# Designing a minibinder against a DinB-like protein

The binding site on this DinB-like domain-containing protein from Bacillales poses a problem of mixed chemistry. Its helices and loops present aromatic rings alongside histidines and glutamates, so a binder has to cover greasy surface while finding partners for the polar groups it cuts off from water. Our candidate is a 79-residue minibinder that meets the site mostly with its strands and loops.

The target sequence: MDSSSIMIDLLLIKYKADQKWTRKVIEQLSEEDIIWSPTPESNSIANLIAHISGAASYWFEAAYFGAPLIEDRSNEFEGGLQMSKEQALEISNKSYDCIIQVLEMMKADPKRLLEQPYLHYPTFNSALLNNQSTILEMLLHQFRHLPSHTGQIIYIAKMRKGSLMWDRNLIQHI

The starting binder: MGVYENEKGIRLWLYPLDKNLEFFAADIELEDGFLIDVKAKLKEDGTLKFKFDQPVEEELKEAIEKKMREVIKEVREAQ

Here is the predicted structure of the unmutated complex.
Amino acid sequence: MDSSSIMIDLLLIKYKADQKWTRKVIEQLSEEDIIWSPTPESNSIANLIAHISGAASYWFEAAYFGAPLIEDRSNEFEGGLQMSKEQALEISNKSYDCIIQVLEMMKADPKRLLEQPYLHYPTFNSALLNNQSTILEMLLHQFRHLPSHTGQIIYIAKMRKGSLMWDRNLIQHI
Amino acid sequence: MGVYENEKGIRLWLYPLDKNLEFFAADIELEDGFLIDVKAKLKEDGTLKFKFDQPVEEELKEAIEKKMREVIKEVREAQ
């Protein structure tokens, strides 16, 4: 098994764990907890889920496969985002499913890691714009970025609940 | 969209939030690896409104906004 395949397998384990972790946290929250912000300038759990969803959709589906459709994630901009508990569960789970599906497909062709992401707007190759990232760089950037938001979700949840009930499956896989 | 670098070596991981290209998000990667989240909305007057997830020194803020305006303008004109 080459280094690229091992890295993809490790990322799959970590994102599947984050998916379960996020679901377990949301299941413990009230509708009010999901939209609550620690300060007016801070993200709510709803905002963080929307952010994870937008990043997953763009960087994993669109950038890797060149998919032309981008779901409307404009609500990520708005403060005071409304989101039901059912929506939070659905959106977060779908976001991680998207990431997991892309990583599973990458296992069939790991050499793609050193290629550039598909670019929806090729005219940015003008002298004004410069896009030189690889898919590997994107994966590592996102693995630094997205799990940090899972951590923020958990911390906000602890602010609301005082403590959380944990599943042994989440703990034993880390 | 994609990854862009400005004249100060700041990297922007920039992407649209909607198919009409009216809302955007960016992860701003500083030279030392520090991350700032920025969101942008196209206003009715054609200018962009920015939201940063934390306070940002004014010179840095202006550099980030300048680069995001350049990229967003190019992307919108290309569709």

All structures here are generated by a model, and all outcomes are predicted from them rather than measured. Each design makes one or more swaps in the parent, the best binder so far. Swaps are always in the binder, and target residues are identified as such.

Design 1. Asp37Asn, on the third strand, comes out behind in the prediction. The aspartate only brushes target His51, His145 and His149, and the asparagine retains just the touch on His51. Binder Tyr15 also loses contact with target Ala55. Since the swap preserves shape but removes charge, these histidines may prefer a carboxylate nearby. Asp37 stays.

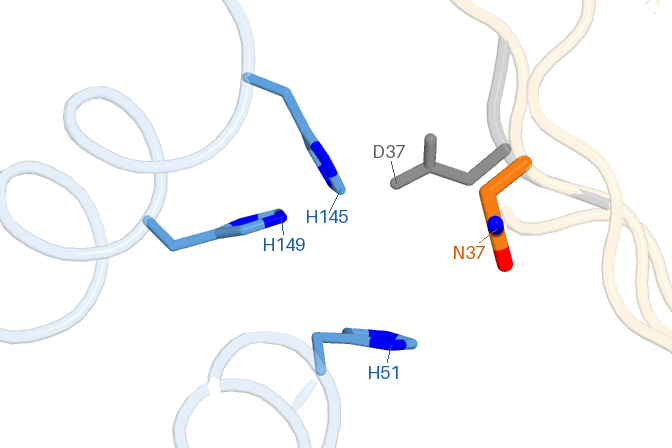
Asp37Asn beside target His51, His145 and His149, with the old side chain in gray, the new one in orange and target residues in blue. Dashes in these pictures mark polar contacts in a single prediction; only those that persist from model to model count as bonds in the text.

Design 2. Tyr4Ala leaves predicted binding about the same. The tyrosine, in the binder's opening loop, rests on target Leu129, whereas alanine finds no lasting partner, and binder Val3 comes off target Ser133. These contacts seem to contribute little. With nothing gained, the parent is kept.

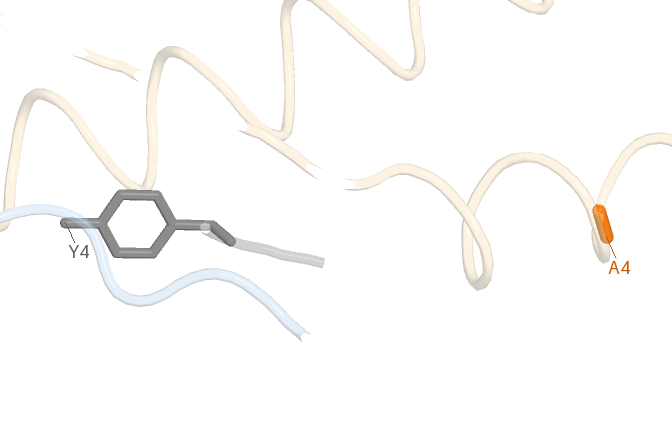
Tyr4Ala, with the old binder overlaid on the new pose and no target residue near enough to draw.

Design 3. Val3Thr, Trp13Phe and Asp18Asn together come out roughly level with the parent in the prediction. On the first strand, Trp13 lies against target Trp59, Glu137, Met138 and His141; phenylalanine keeps Trp59 and His141 and adds Phe124. In the loops, Thr3 trades target Ser133 for a graze of Asn125, and Asn18 settles on target Asp72. Binder Leu14 gains a backbone hydrogen bond with target Thr123. Gains and losses may cancel, and none of the swaps is adopted.

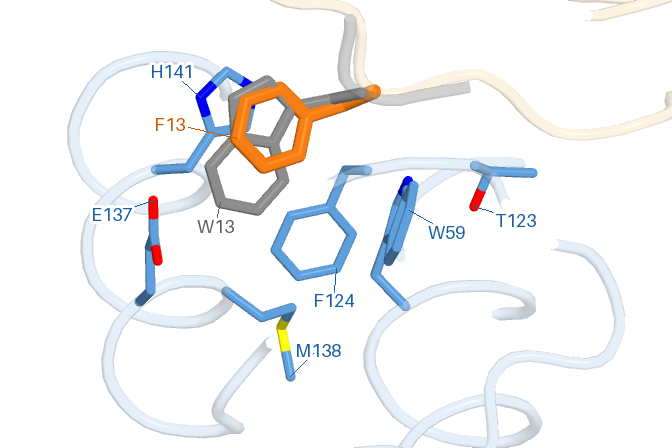
Trp13Phe among target Trp59, Phe124, Glu137, Met138 and His141.

Design 4. With Phe23Gln, Glu29Leu and Gly33Trp, the binder is predicted to bind far worse. In the parent's second strand, Phe23 covers target Ser74 and Phe77, and Glu29 skims target His141 and Arg144. The backbone of Gly33, on the third strand, hydrogen-bonds to that arginine. The variant cannot be placed reliably on the target, so there are no new contacts to interpret and no single swap to blame. All are dropped.

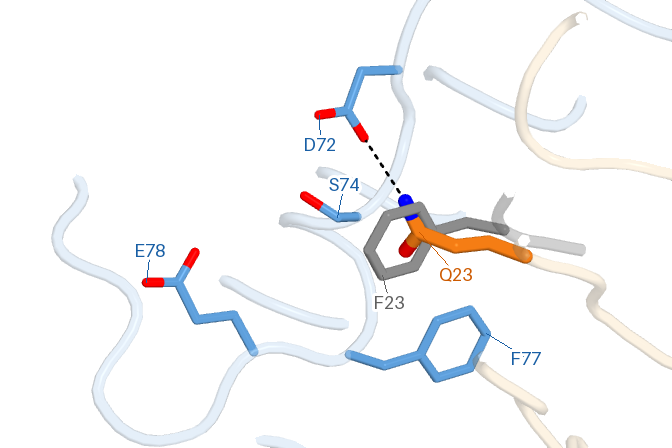
Phe23Gln with target Asp72, Ser74, Phe77 and Glu78.

Design 5. Asp27Ile makes a poorer predicted binder. From the second strand, the aspartate hydrogen-bonds to target His141 and His145. Isoleucine touches both rings but cannot bond to them, which probably outweighs a new contact between binder Met1 and target Phe124. The parent stands.

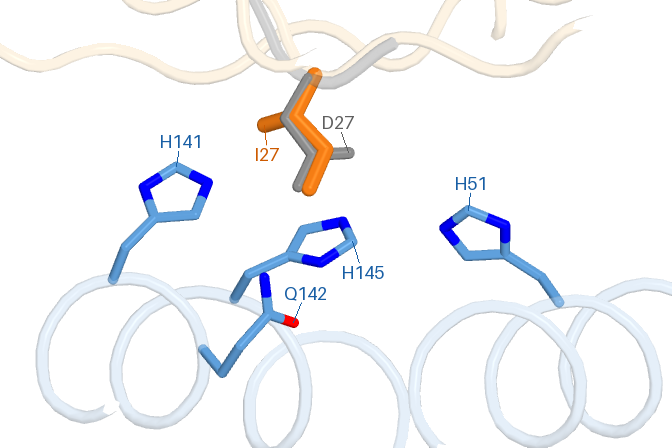
Asp27Ile facing target His51, His141, Gln142 and His145.

Design 6. Trp13Tyr is predicted to bind worse. Tyrosine stays against target Trp59 and His141 and forms a hydrogen bond to Glu137, but no longer reaches Met138. The bond may not repay the loss of the broader ring. Size is an uncertain explanation, though, since phenylalanine is tolerated alongside other swaps in design 3. Trp13 remains.

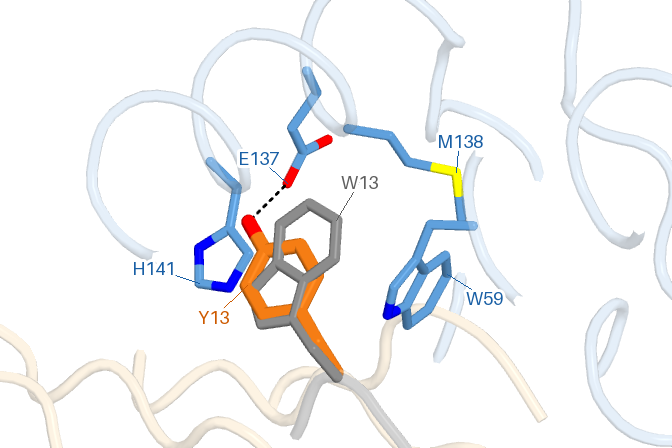
Trp13Tyr next to target Trp59, Glu137, Met138 and His141.

Design 7. Lys19Met, Ala25Pro and Gln79Asp put the design far behind in the prediction. Of the original residues, only the terminal Gln79 has a steady contact, with target Tyr121, and the variant yields no trustworthy complex. Proline lacks a backbone NH and could disrupt the second strand, but its effect is not isolated here. The parent is unchanged.

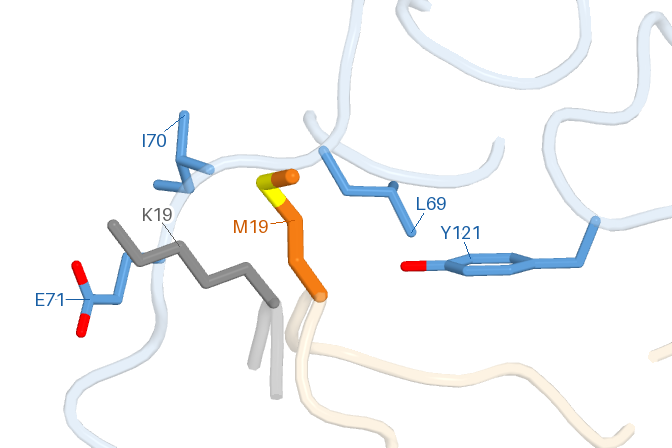
Lys19Met near target Leu69, Ile70, Glu71 and Tyr121.

Design 8. Tyr15Arg, on the first strand, is predicted to bind better. Like the tyrosine, arginine lies along target Gly54, Ala55, Tyr58 and Trp59. It also forms a salt bridge with target Glu76 and hydrogen-bonds to both the side chain and backbone of target His51. The binder shifts, and its Val3 leaves target Ser133. The likely advantage is a long stem that preserves packing while the charged tip finds polar partners. This becomes the parent.

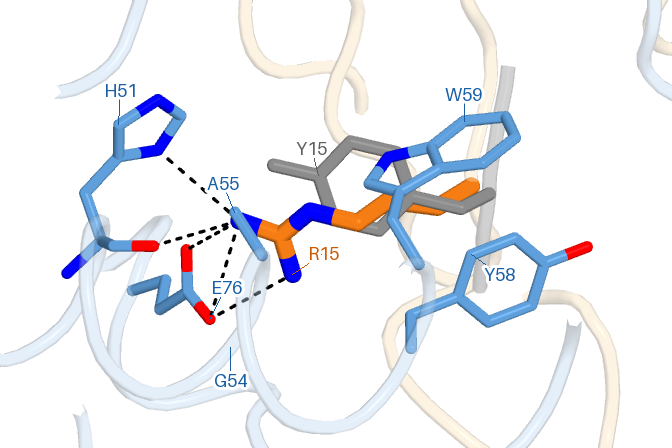
Tyr15Arg among target His51, Gly54, Ala55, Tyr58, Trp59 and Glu76.

Design 9. Leu14Lys falls behind the new parent in the prediction. Both versions of this first-strand residue share a backbone hydrogen bond with target Thr123. Lysine also leans on that threonine and bonds to the backbone of target Pro122, while binder Tyr4 picks up target Phe124. These added contacts do not explain the decline. Leucine stays.

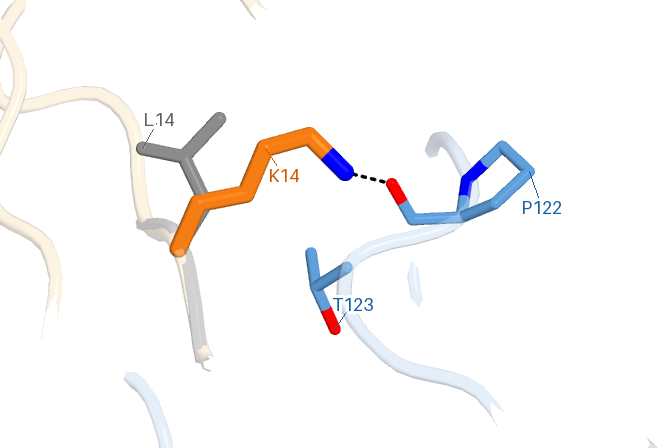
Leu14Lys alongside target Pro122 and Thr123.

Design 10. Phe23Gln, now on its own, gives a poorer predicted binder. Glutamine keeps target Ser74 but loses Phe77. Nearby, binder Leu17 and Lys39 come away from target Glu76, and binder Lys41 from target Phe77. The ring-to-ring contact appears to help seat this whole target loop, and Phe23 is retained.

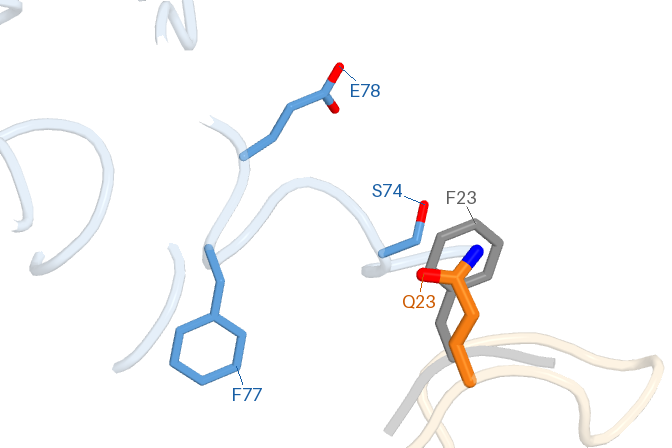
Phe23Gln beside target Ser74, Phe77 and Glu78.

Design 11. Leu12Val comes out ahead in the prediction. The first-strand leucine merely grazes target Thr123, Phe124 and Asn125, and valine grazes only Phe124. Binder Arg11 gains contact with target Ala127, while binder Arg15 loses its bond to the backbone of target His51. The contacts offer no clear reason, although valine's branched side chain generally suits strands. Val12 joins Arg15 in the parent.

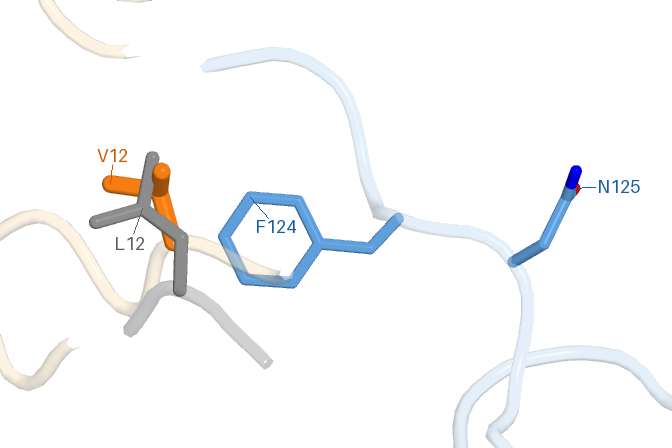
Leu12Val near target Phe124 and Asn125.

Design 12. Leu14Phe is a poorer predicted binder than that parent. Leucine now makes only glancing contact with target Tyr58 and Trp59, as does phenylalanine, and binder Leu35 gains target His141. Nothing in these contacts accounts for the result. The swap is discarded.

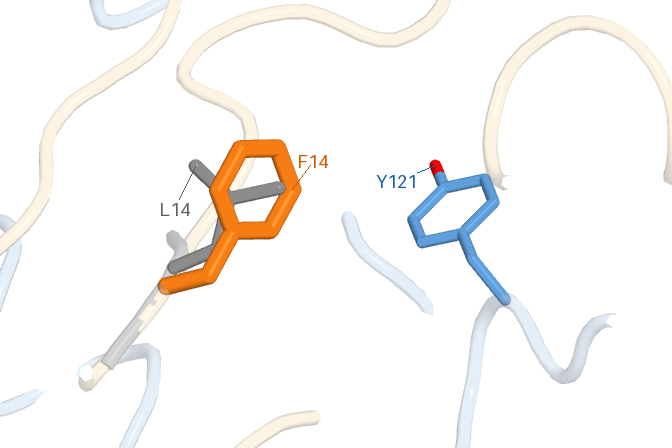
Leu14Phe with target Tyr121.

Design 13. With Asp37Thr, predicted binding gets worse. In the current parent, the aspartate hydrogen-bonds to target His145 and His149, whereas threonine just skirts His51 and His145. A new bond from binder Lys39 to the backbone of target Glu76 apparently does not compensate. As with asparagine earlier, a neutral polar group seems a poor substitute for the carboxylate, so Asp37 is kept.

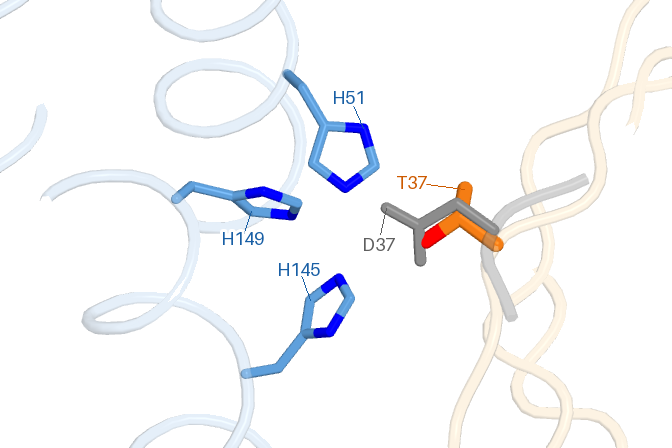
Asp37Thr facing target His51, His145 and His149.

Design 14. Asp27Glu, Lys39Trp and Leu48Phe together make a better predicted binder. Glu27 keeps the aspartate's bond to target His141 and its packing on His145, and adds a hydrogen bond to Gln142. On the third strand, Lys39 rests on target Glu76 and Phe77; tryptophan lies against His51 and Phe77 and hydrogen-bonds to Glu76. Position 48, on the fourth strand, has no stable target contact in either form. Elsewhere, binder Leu17, Lys19 and Leu35 gain target Phe77, Ile70 and His141 respectively, while binder Arg11 and Lys49 lose target Ala127 and Phe77. The longer acid and the large ring are both plausible contributors, but the credit cannot be divided. All three swaps enter the parent.

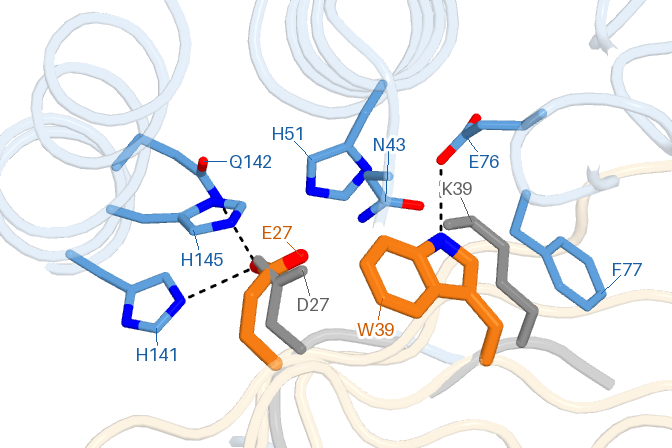
Asp27Glu and Lys39Trp among target Asn43, His51, Glu76, Phe77, His141, Gln142 and His145.

Design 15. The combination of Arg11Phe, Leu17Arg and Gln79Glu is predicted to bind far worse. Position 11, on the first strand, gives up its salt bridge with target Glu137 for faint contacts with Asn125, Ser126 and Leu128. Loop residue 17 gains a salt bridge with target Glu76, but loses its backbone bond with Arg73 and its packing on Arg73 and Phe77. Position 79 lets go of target Tyr121, and binder Lys19, Leu35 and Trp39 also shed contacts, though binder Leu14 regains its backbone bond with target Thr123. The losses probably add up, with no swap singled out. The parent holds.

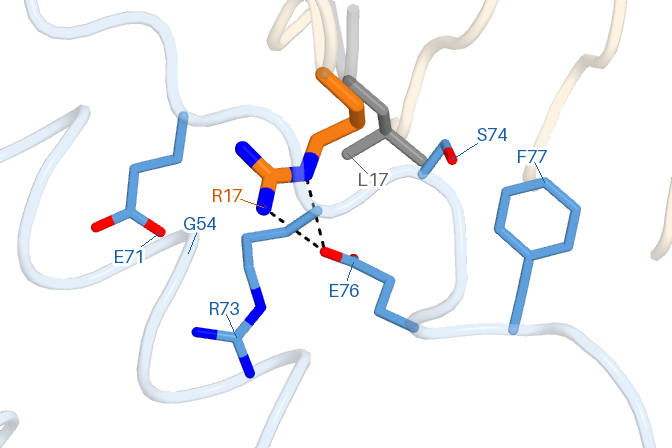
Leu17Arg near target Arg73, Ser74, Glu76 and Phe77.

Design 16. Glu27Ser lands behind in the prediction. Serine still bonds to target His141 and touches His145, but the bond to Gln142 is gone, and nearby contacts reshuffle, notably around target Phe77. Together with the isoleucine result, this suggests that the position prefers an acid. Glu27 stays.

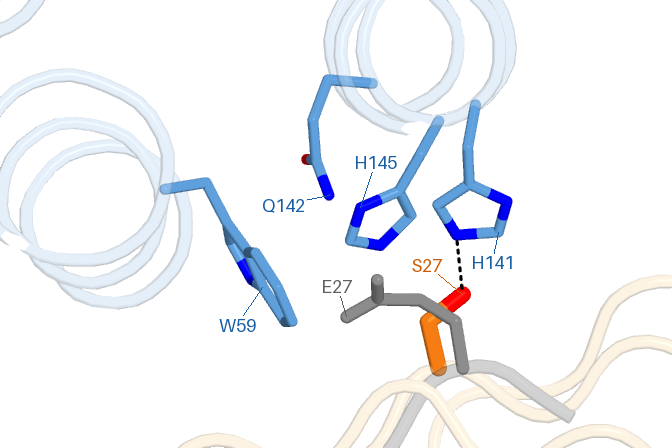
Glu27Ser beside target Trp59, His141, Gln142 and His145.

The best binder overall is design 14, which carries Leu12Val, Tyr15Arg, Asp27Glu, Lys39Trp and Leu48Phe. It is predicted to bind far better than the starting design, and its interface is modelled with confidence.

The final sequence: MGVYENEKGIRVWLRPLDKNLEFFAAEIELEDGFLIDVWAKLKEDGTFKFKFDQPVEEELKEAIEKKMREVIKEVREAQ

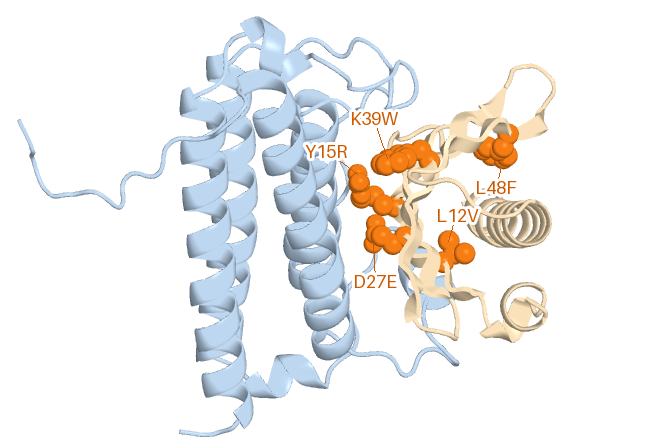
The whole final complex, with the target in pale blue, the binder in pale orange and the side chains that differ from the start as orange spheres.

So what does this target want? The predictions favor a sheet with charges placed to meet the site's polar groups. Acids at binder positions 27 and 37 face target His51, His141, His145 and His149, with Glu27 also reaching target Gln142. Arginine at binder position 15 combines packing with a salt bridge to target Glu76, and binder Arg11 pairs with target Glu137, though it is never varied alone.

Around those charges, the predictions favor large hydrophobic side chains: binder Trp13 against target Trp59 and Met138, and binder Leu17, Phe23 and Trp39 around target Phe77. Single swaps support Trp13 and Phe23, while the evidence for the other two comes from combinations. At the binder's fringe, valine is preferred to leucine at position 12, and leucine to lysine or phenylalanine at 14. The predictions argue against neutralizing either acid, removing the ring at 23 and, more tentatively, putting proline in a strand.